Scientist: The binder covers a surface where helices lie beside a stretch of β-sheet, on a NIPSNAP family protein from Pseudomonas.

The target sequence is: MITCHVRYVIDPYQISAFESYSRQWIEVVTRMGGEHHGYFLPAEGANNIAYCLFSFPSLADYENYRRKAEQDPECVELITQATEQRFIVSYERSFLRPVLE

The starting minibinder, 89 residues long, is: GPSPPDRAVQGLLQLAKDNSDSMTFKEFLRLFKKVMKDSLSKKEKDLVDALIRLLTDDDAREFKQYAKENGDTSTLEQFLAFLRRLMAP

Here is the predicted structure of the unmutated complex.
Amino acid sequence: MITCHVRYVIDPYQISAFESYSRQWIEVVTRMGGEHHGYFLPAEGANNIAYCLFSFPSLADYENYRRKAEQDPECVELITQATEQRFIVSYERSFLRPVLE
Amino acid sequence: GPSPPDRAVQGLLQLAKDNSDSMTFKEFLRLFKKVMKDSLSKKEKDLVDALIRLLTDDDAREFKQYAKENGDTSTLEQFLAFLRRLMAP
């Protein structure tokens, strides 16, 4: 089991756009064989930092998901929205070993 | 043989392989956009611009691997699909 963690710096004036983007990626990752643990948007403190966490059985399964995503019409549309609207300022991806119960 | 856009992509990827220690992925993307200007749609240009702003060291490492493994056979569409892959979480 491997967990992908993404830390986003987002545009605080476009939180609603990022939230819609996040909901759609939860659905996409799930139908592509991942277990999504959620997106976590600003509530208290910093107004421009968000996180997401999702898991696959292996890095090979994660890579297969990304190869499916590159051609999937919904993913292509989501990527287009992010590139045009610029609600993501920067991001950092890490792969973690989960310790769950 | 490969189409003219596909030959251009393969030539650019070979240039990146030959200059892997001196050309960054960001510099490559700027050159790619310039050379391929007439072959890219608006959406594809926007994707390249987004990557220039957002790319990480991990994205650069993935690009280096892509060029090594696929550089002599990549089509333009395959390279653009790779760029879309970098934008996925």

How do they meet?

Colleague: The target offers aromatic and aliphatic side chains mixed with arginines and glutamates. The binder meets them mainly with its third, fourth and fifth helices and its C-terminal tail. Every structure here is computed, and each effect on binding is a prediction from assessing those models, not a measurement.

Scientist: What does P89I do, at the binder's C-terminus?

Colleague: It gives a predicted loss, so the start remains the running best. Pro89 rests against the target's Trp25 and Phe54, with backbone hydrogen bonds to Tyr62 and Tyr65. Isoleucine keeps both ring contacts and reaches target Val29, but drops the Tyr62 bond. Binder Ala88 also leaves Trp25, and binder Thr56 leaves target Tyr91.

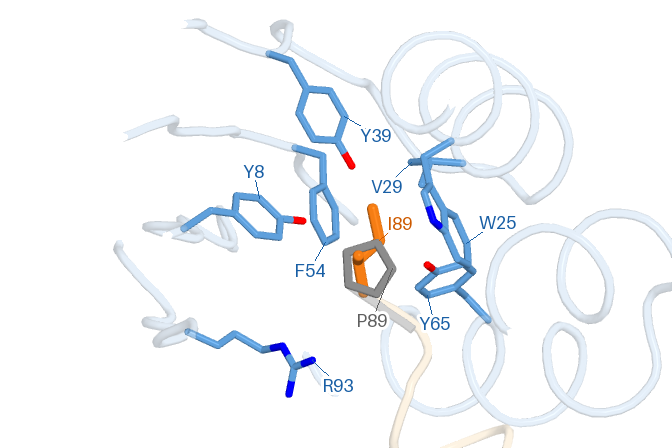
P89I, with the old side chain gray, the new one orange and target residues, including Trp25, Val29 and Phe54, blue. These views use one predicted model apiece and draw its polar contacts as dashes; the discussion ignores those that don't recur across predictions.

Scientist: And L55G, in the loop after the third helix?

Colleague: The modelled interface improves greatly, and this mutant becomes the running best. Neither residue has a lasting contact with the target. Elsewhere, binder Asp59 now leans on target Tyr91, and the backbone of binder Leu86 bonds to target Arg93. Glycine may let the loop bend so that the helices settle better, but that is an inference.

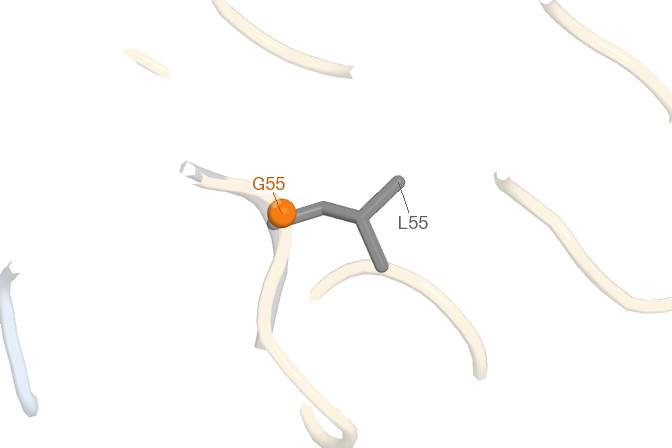
L55G, with no target residue near enough to draw.

Scientist: How does A81K fare in the fifth helix?

Colleague: The prediction is essentially unchanged, and alanine stays. Lysine keeps alanine's contact with target Glu70 and adds a hydrogen bond to neighboring Gln71. That bond may only repay the cost of restraining a flexible side chain.

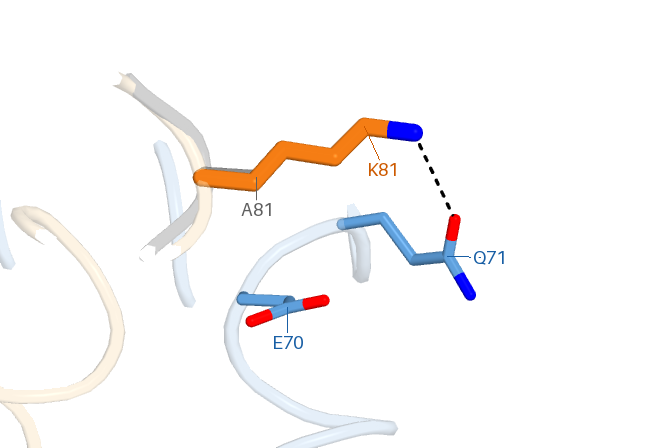
A81K beside target Glu70 and Gln71.

Scientist: What about P89L in the tail?

Colleague: That is a large predicted loss. Leucine still touches target Trp25 and Phe54, but the backbone bond to Tyr65 goes, and binder Leu54 and Asp59 stop nestling against target Tyr91. Hydrophobicity alone seems insufficient here; proline's ring may hold the terminus where both tyrosines can reach it.

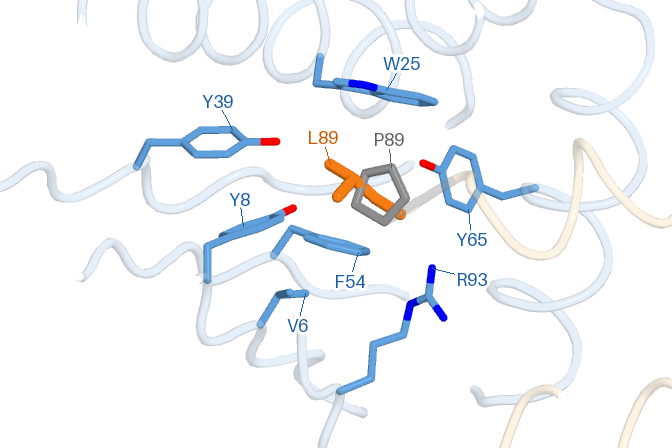
P89L among target residues including Trp25, Phe54 and Tyr65.

Scientist: What follows from L54V, in the third helix?

Colleague: The modelled interface holds about level, so leucine is kept. Leu54 lies across target Ile88, Val89 and Tyr91. The shorter valine gives up Ile88 but retains the strand residues, which apparently suffices.

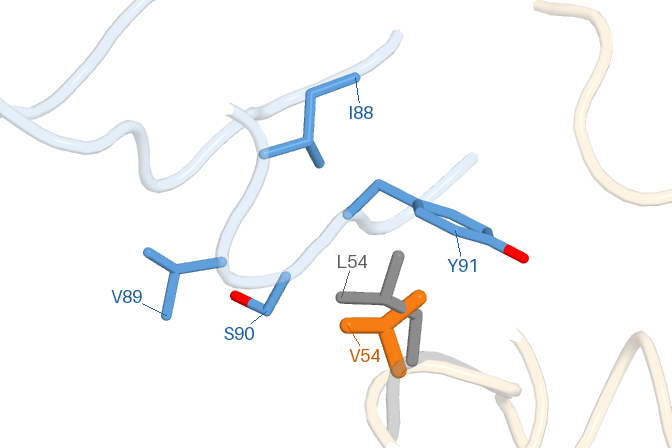
L54V facing target Ile88, Val89, Ser90 and Tyr91.

Scientist: Suppose K43H in the third helix comes with D59W in the fourth?

Colleague: The modelled interface deteriorates sharply. His43 keeps lysine's contact with target Thr80 and adds a hydrogen bond to Glu84. Trp59 still touches target Tyr91, but lacks aspartate's hydrogen bond to it and salt bridge to Arg93. Binder Leu54 also loses Tyr91, although new backbone bonds form elsewhere. Losing aspartate's polar contacts is a plausible cause, but neither swap is seen alone.

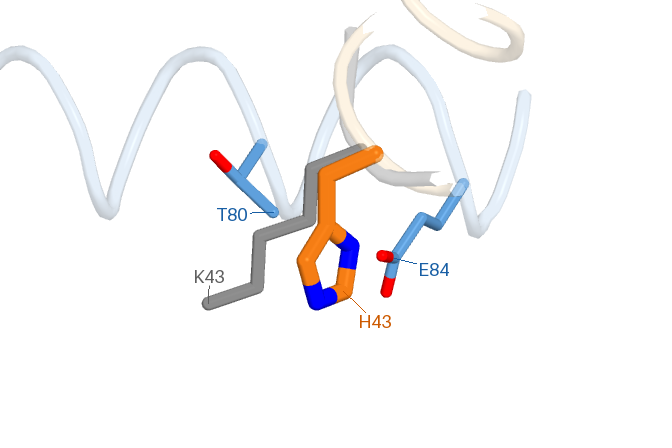
K43H near target Thr80 and Glu84.

Scientist: And R84F in the fifth helix, together with P89R?

Colleague: The pair brings a large predicted loss. Phe84 gives up arginine's hydrogen bond to the backbone of target Glu70, keeps Val76 and adds Ile79. Arg89 gains a bond to target Tyr8, but loses the one to Tyr62 and puts positive charge near target Arg93, which loses its bond to binder Leu86. The other Pro89 swaps make the tail a suspect, without separating the two effects.

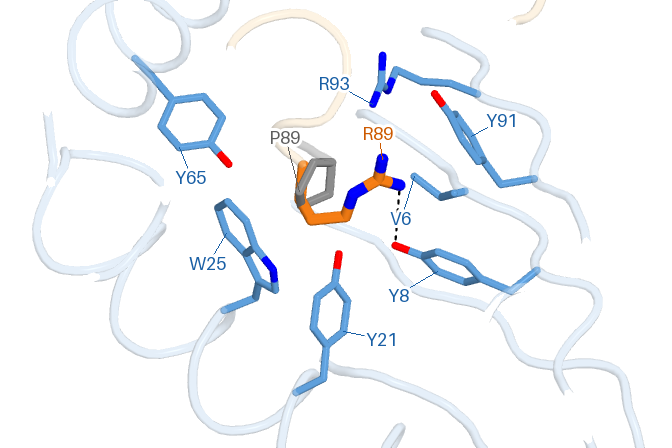
P89R among target residues including Tyr8, Trp25 and Arg93.

Scientist: What happens with K43M and D46L, both in the third helix?

Colleague: There is a large predicted loss. In the running best, Lys43 touches target Thr80, and Asp46 sits near the similarly charged target Glu84. The mutant cannot be placed reliably on the target, so contacts cannot explain the result.

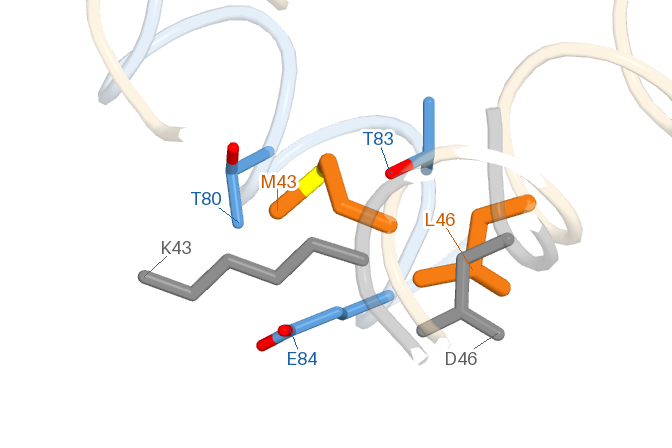
K43M and D46L laid onto the earlier design's pose, beside target Thr80, Thr83 and Glu84.

Scientist: Does K37E, in the second helix, change anything?

Colleague: The prediction hardly moves, and lysine stays. Neither side chain engages the target consistently, which probably explains why reversing the charge is tolerated.

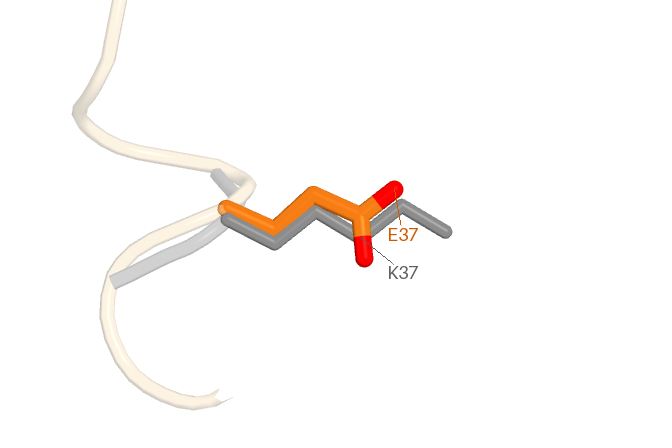
K37E, with no target residue close enough to show.

Scientist: How about L54G?

Colleague: The modelled interface deteriorates. Where leucine covers target Ile88, Val89 and Tyr91, glycine only grazes Val89, Ser90 and Tyr91. Contacts gained elsewhere do not make up for it. Since valine is tolerated, this position seems to need some nonpolar bulk against the strand.

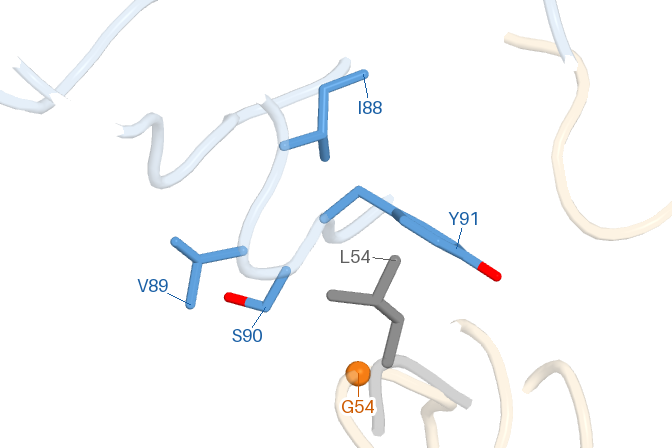
L54G opposite target Ile88, Val89, Ser90 and Tyr91.

Scientist: And L47S, also in the third helix?

Colleague: It comes out as a predicted loss. Leu47 only brushes target Ile79 and Thr83, and serine brushes just Thr83. Binder Leu54 also slips off target Ile88. Leucine may therefore support the surrounding packing in a way that a small polar residue cannot.

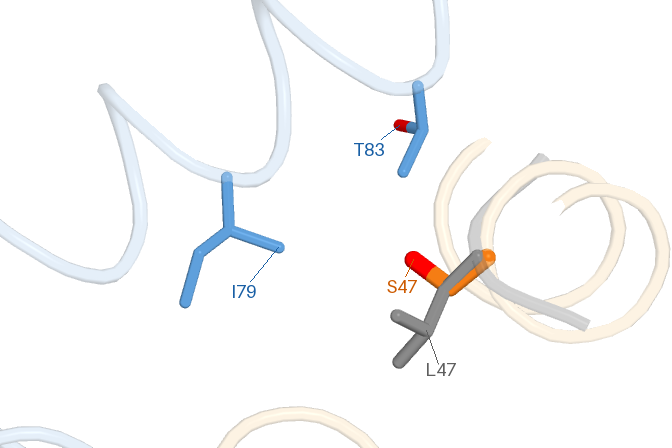
L47S near target Ile79 and Thr83.

Scientist: What do R53E in the third helix and A81H in the fifth do together?

Colleague: They produce a predicted loss, so the running best still carries only L55G. Glu53 replaces a like-charge encounter with target Arg86 by a salt bridge, and His81 touches target Gln71 as well as Glu70. However, binder Arg84 loses its bond to the Glu70 backbone. These contacts don't clearly explain the outcome, and a new salt bridge evidently guarantees no predicted gain.

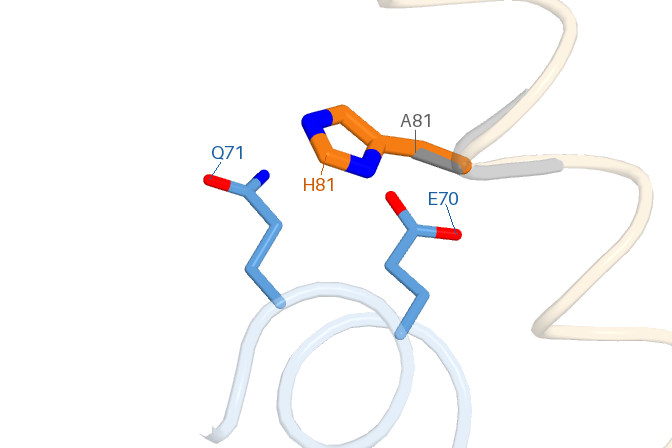
A81H beside target Glu70 and Gln71.

Scientist: Where does L54M land?

Colleague: It gives a predicted gain and joins L55G in the running best. Methionine keeps leucine's contacts with target Ile88, Val89 and Tyr91 and adds Ser90, while binder Asp46 comes against target Thr83. A longer, unbranched side chain probably follows the strand more closely. That fits valine getting by and glycine falling short.

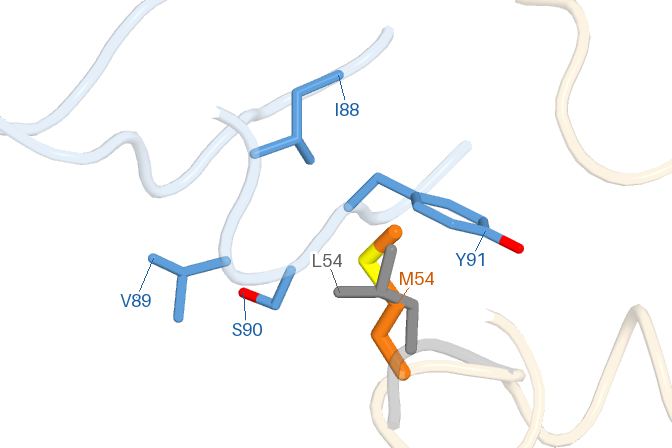
L54M alongside target Ile88, Val89, Ser90 and Tyr91.

Scientist: What about Q65R, in the fourth helix?

Colleague: It is about neutral in the prediction and isn't carried forward. Neither glutamine nor arginine holds a contact with the target, so the added charge has no steady partner there.

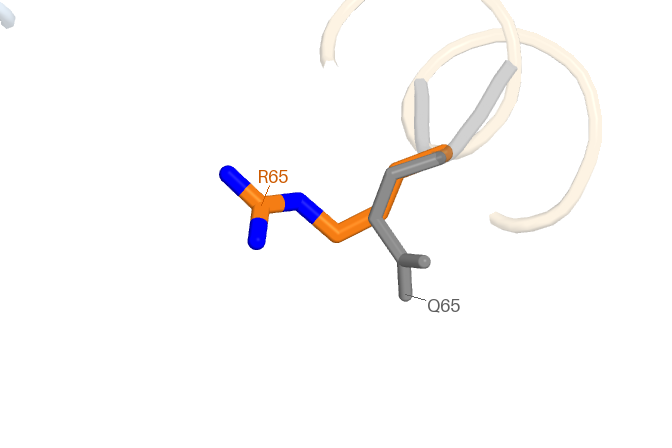
Q65R, with no target residue within drawing range.

Scientist: And G71A, in a binder loop, combined with R84Y?

Colleague: The modelled interface improves, and both swaps enter the running best. Binder position 71 has no persistent target contact before or after. Tyr84 trades arginine's bond to the backbone of target Glu70 for contact with Ile79, while keeping Val76. A ring plausibly suits that aliphatic patch. Still, phenylalanine makes the same contacts in the losing mutant with P89R, and Ala71 might steady its loop, so neither swap gets sole credit.

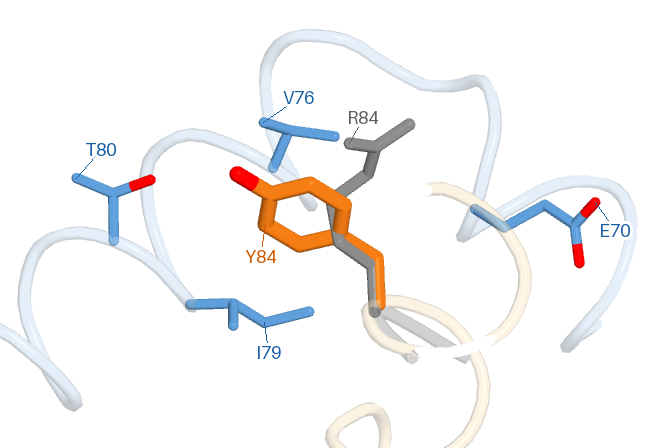
R84Y beside target Glu70, Val76, Ile79 and Thr80.

Scientist: How does P89E compare?

Colleague: It is a predicted loss, and proline stays. Glutamate keeps target Trp25 and Phe54, hydrogen-bonds to Tyr65, forms a salt bridge with Arg93 and makes backbone bonds to Tyr8 and Tyr21. Yet the bond to target Tyr62 is gone. Burying charge among aromatic rings may cost more than the new bonds return, and like the other replacements, it breaks up proline's paired backbone bonds.

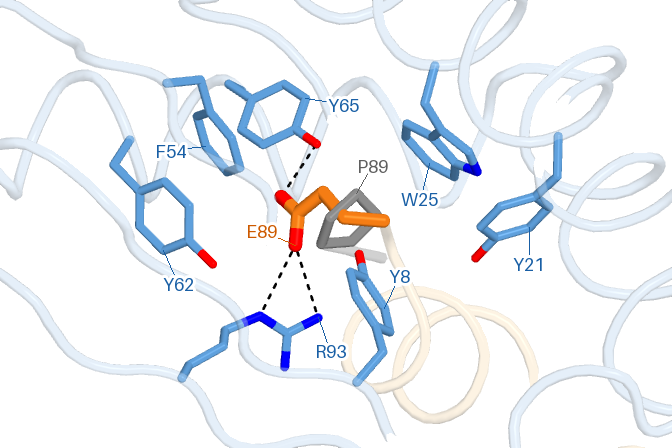
P89E among target residues including Trp25, Tyr62, Tyr65 and Arg93.

Scientist: What comes of R85D with M87T, in the fifth helix?

Colleague: The modelled interface deteriorates greatly. Arg85 lies along target Arg66, Arg67 and Glu70, forming a salt bridge with Glu70. Aspartate pairs with Arg66 instead and brings negative charge near Glu70. Met87 spans target Ile79 and Tyr91, whereas threonine keeps Ile79, leaves Tyr91, touches Ala82 and bonds to Thr83. The whole binder shifts, taking its Lys43 off target Thr80 and its Arg53 off target Arg86. Either long side chain, or both, may help set the pose.

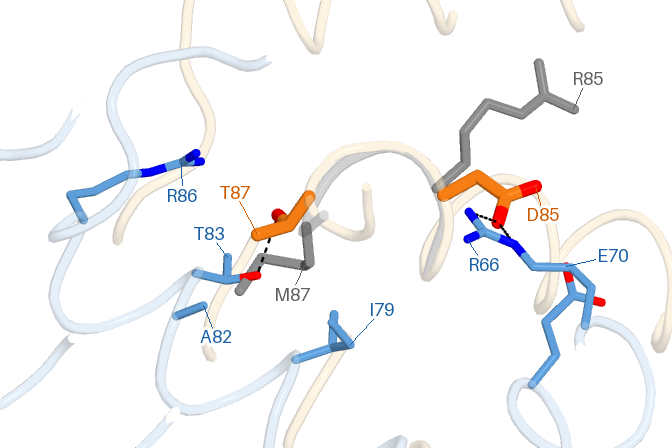
R85D and M87T, with the old binder laid onto the new pose, near target residues including Arg66, Glu70, Ile79 and Thr83.

Scientist: Which design is best overall?

Colleague: The one carrying L54M, L55G, G71A and R84Y, a large predicted gain over the start, with a confidently modelled interface.

Its sequence is: GPSPPDRAVQGLLQLAKDNSDSMTFKEFLRLFKKVMKDSLSKKEKDLVDALIRMGTDDDAREFKQYAKENADTSTLEQFLAFLYRLMAP

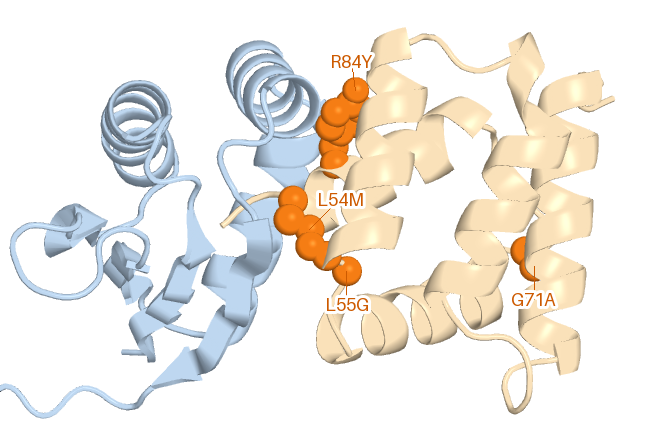
The whole final complex, with the target pale blue, the binder pale orange and side chains that differ from the start as orange spheres.

Scientist: So what does this target want from a binder?

Colleague: The predictions favor a flexible nonpolar side chain at binder position 54, best methionine among those tried, along target Ile88 to Tyr91. They favor glycine over leucine next door at 55, apparently for an indirect reason. At 89 they favor proline, seated against target Trp25 and Phe54 with its backbone bonded to Tyr62 and Tyr65.

Paired swaps give less certain support to tyrosine at 84, over target Val76 and Ile79, together with alanine at 71. They also suggest keeping binder Asp59 by target Tyr91, binder Arg85 by target Glu70, and binder Met87 across target Ile79 and Tyr91.

The predictions disfavor replacing the terminal proline, cutting binder Leu47 to serine or position 54 to glycine, and making positions 43 and 46 hydrophobic together. Extra hydrogen bonds and salt bridges bring no predicted gain in the mutants that give up established contacts along the way.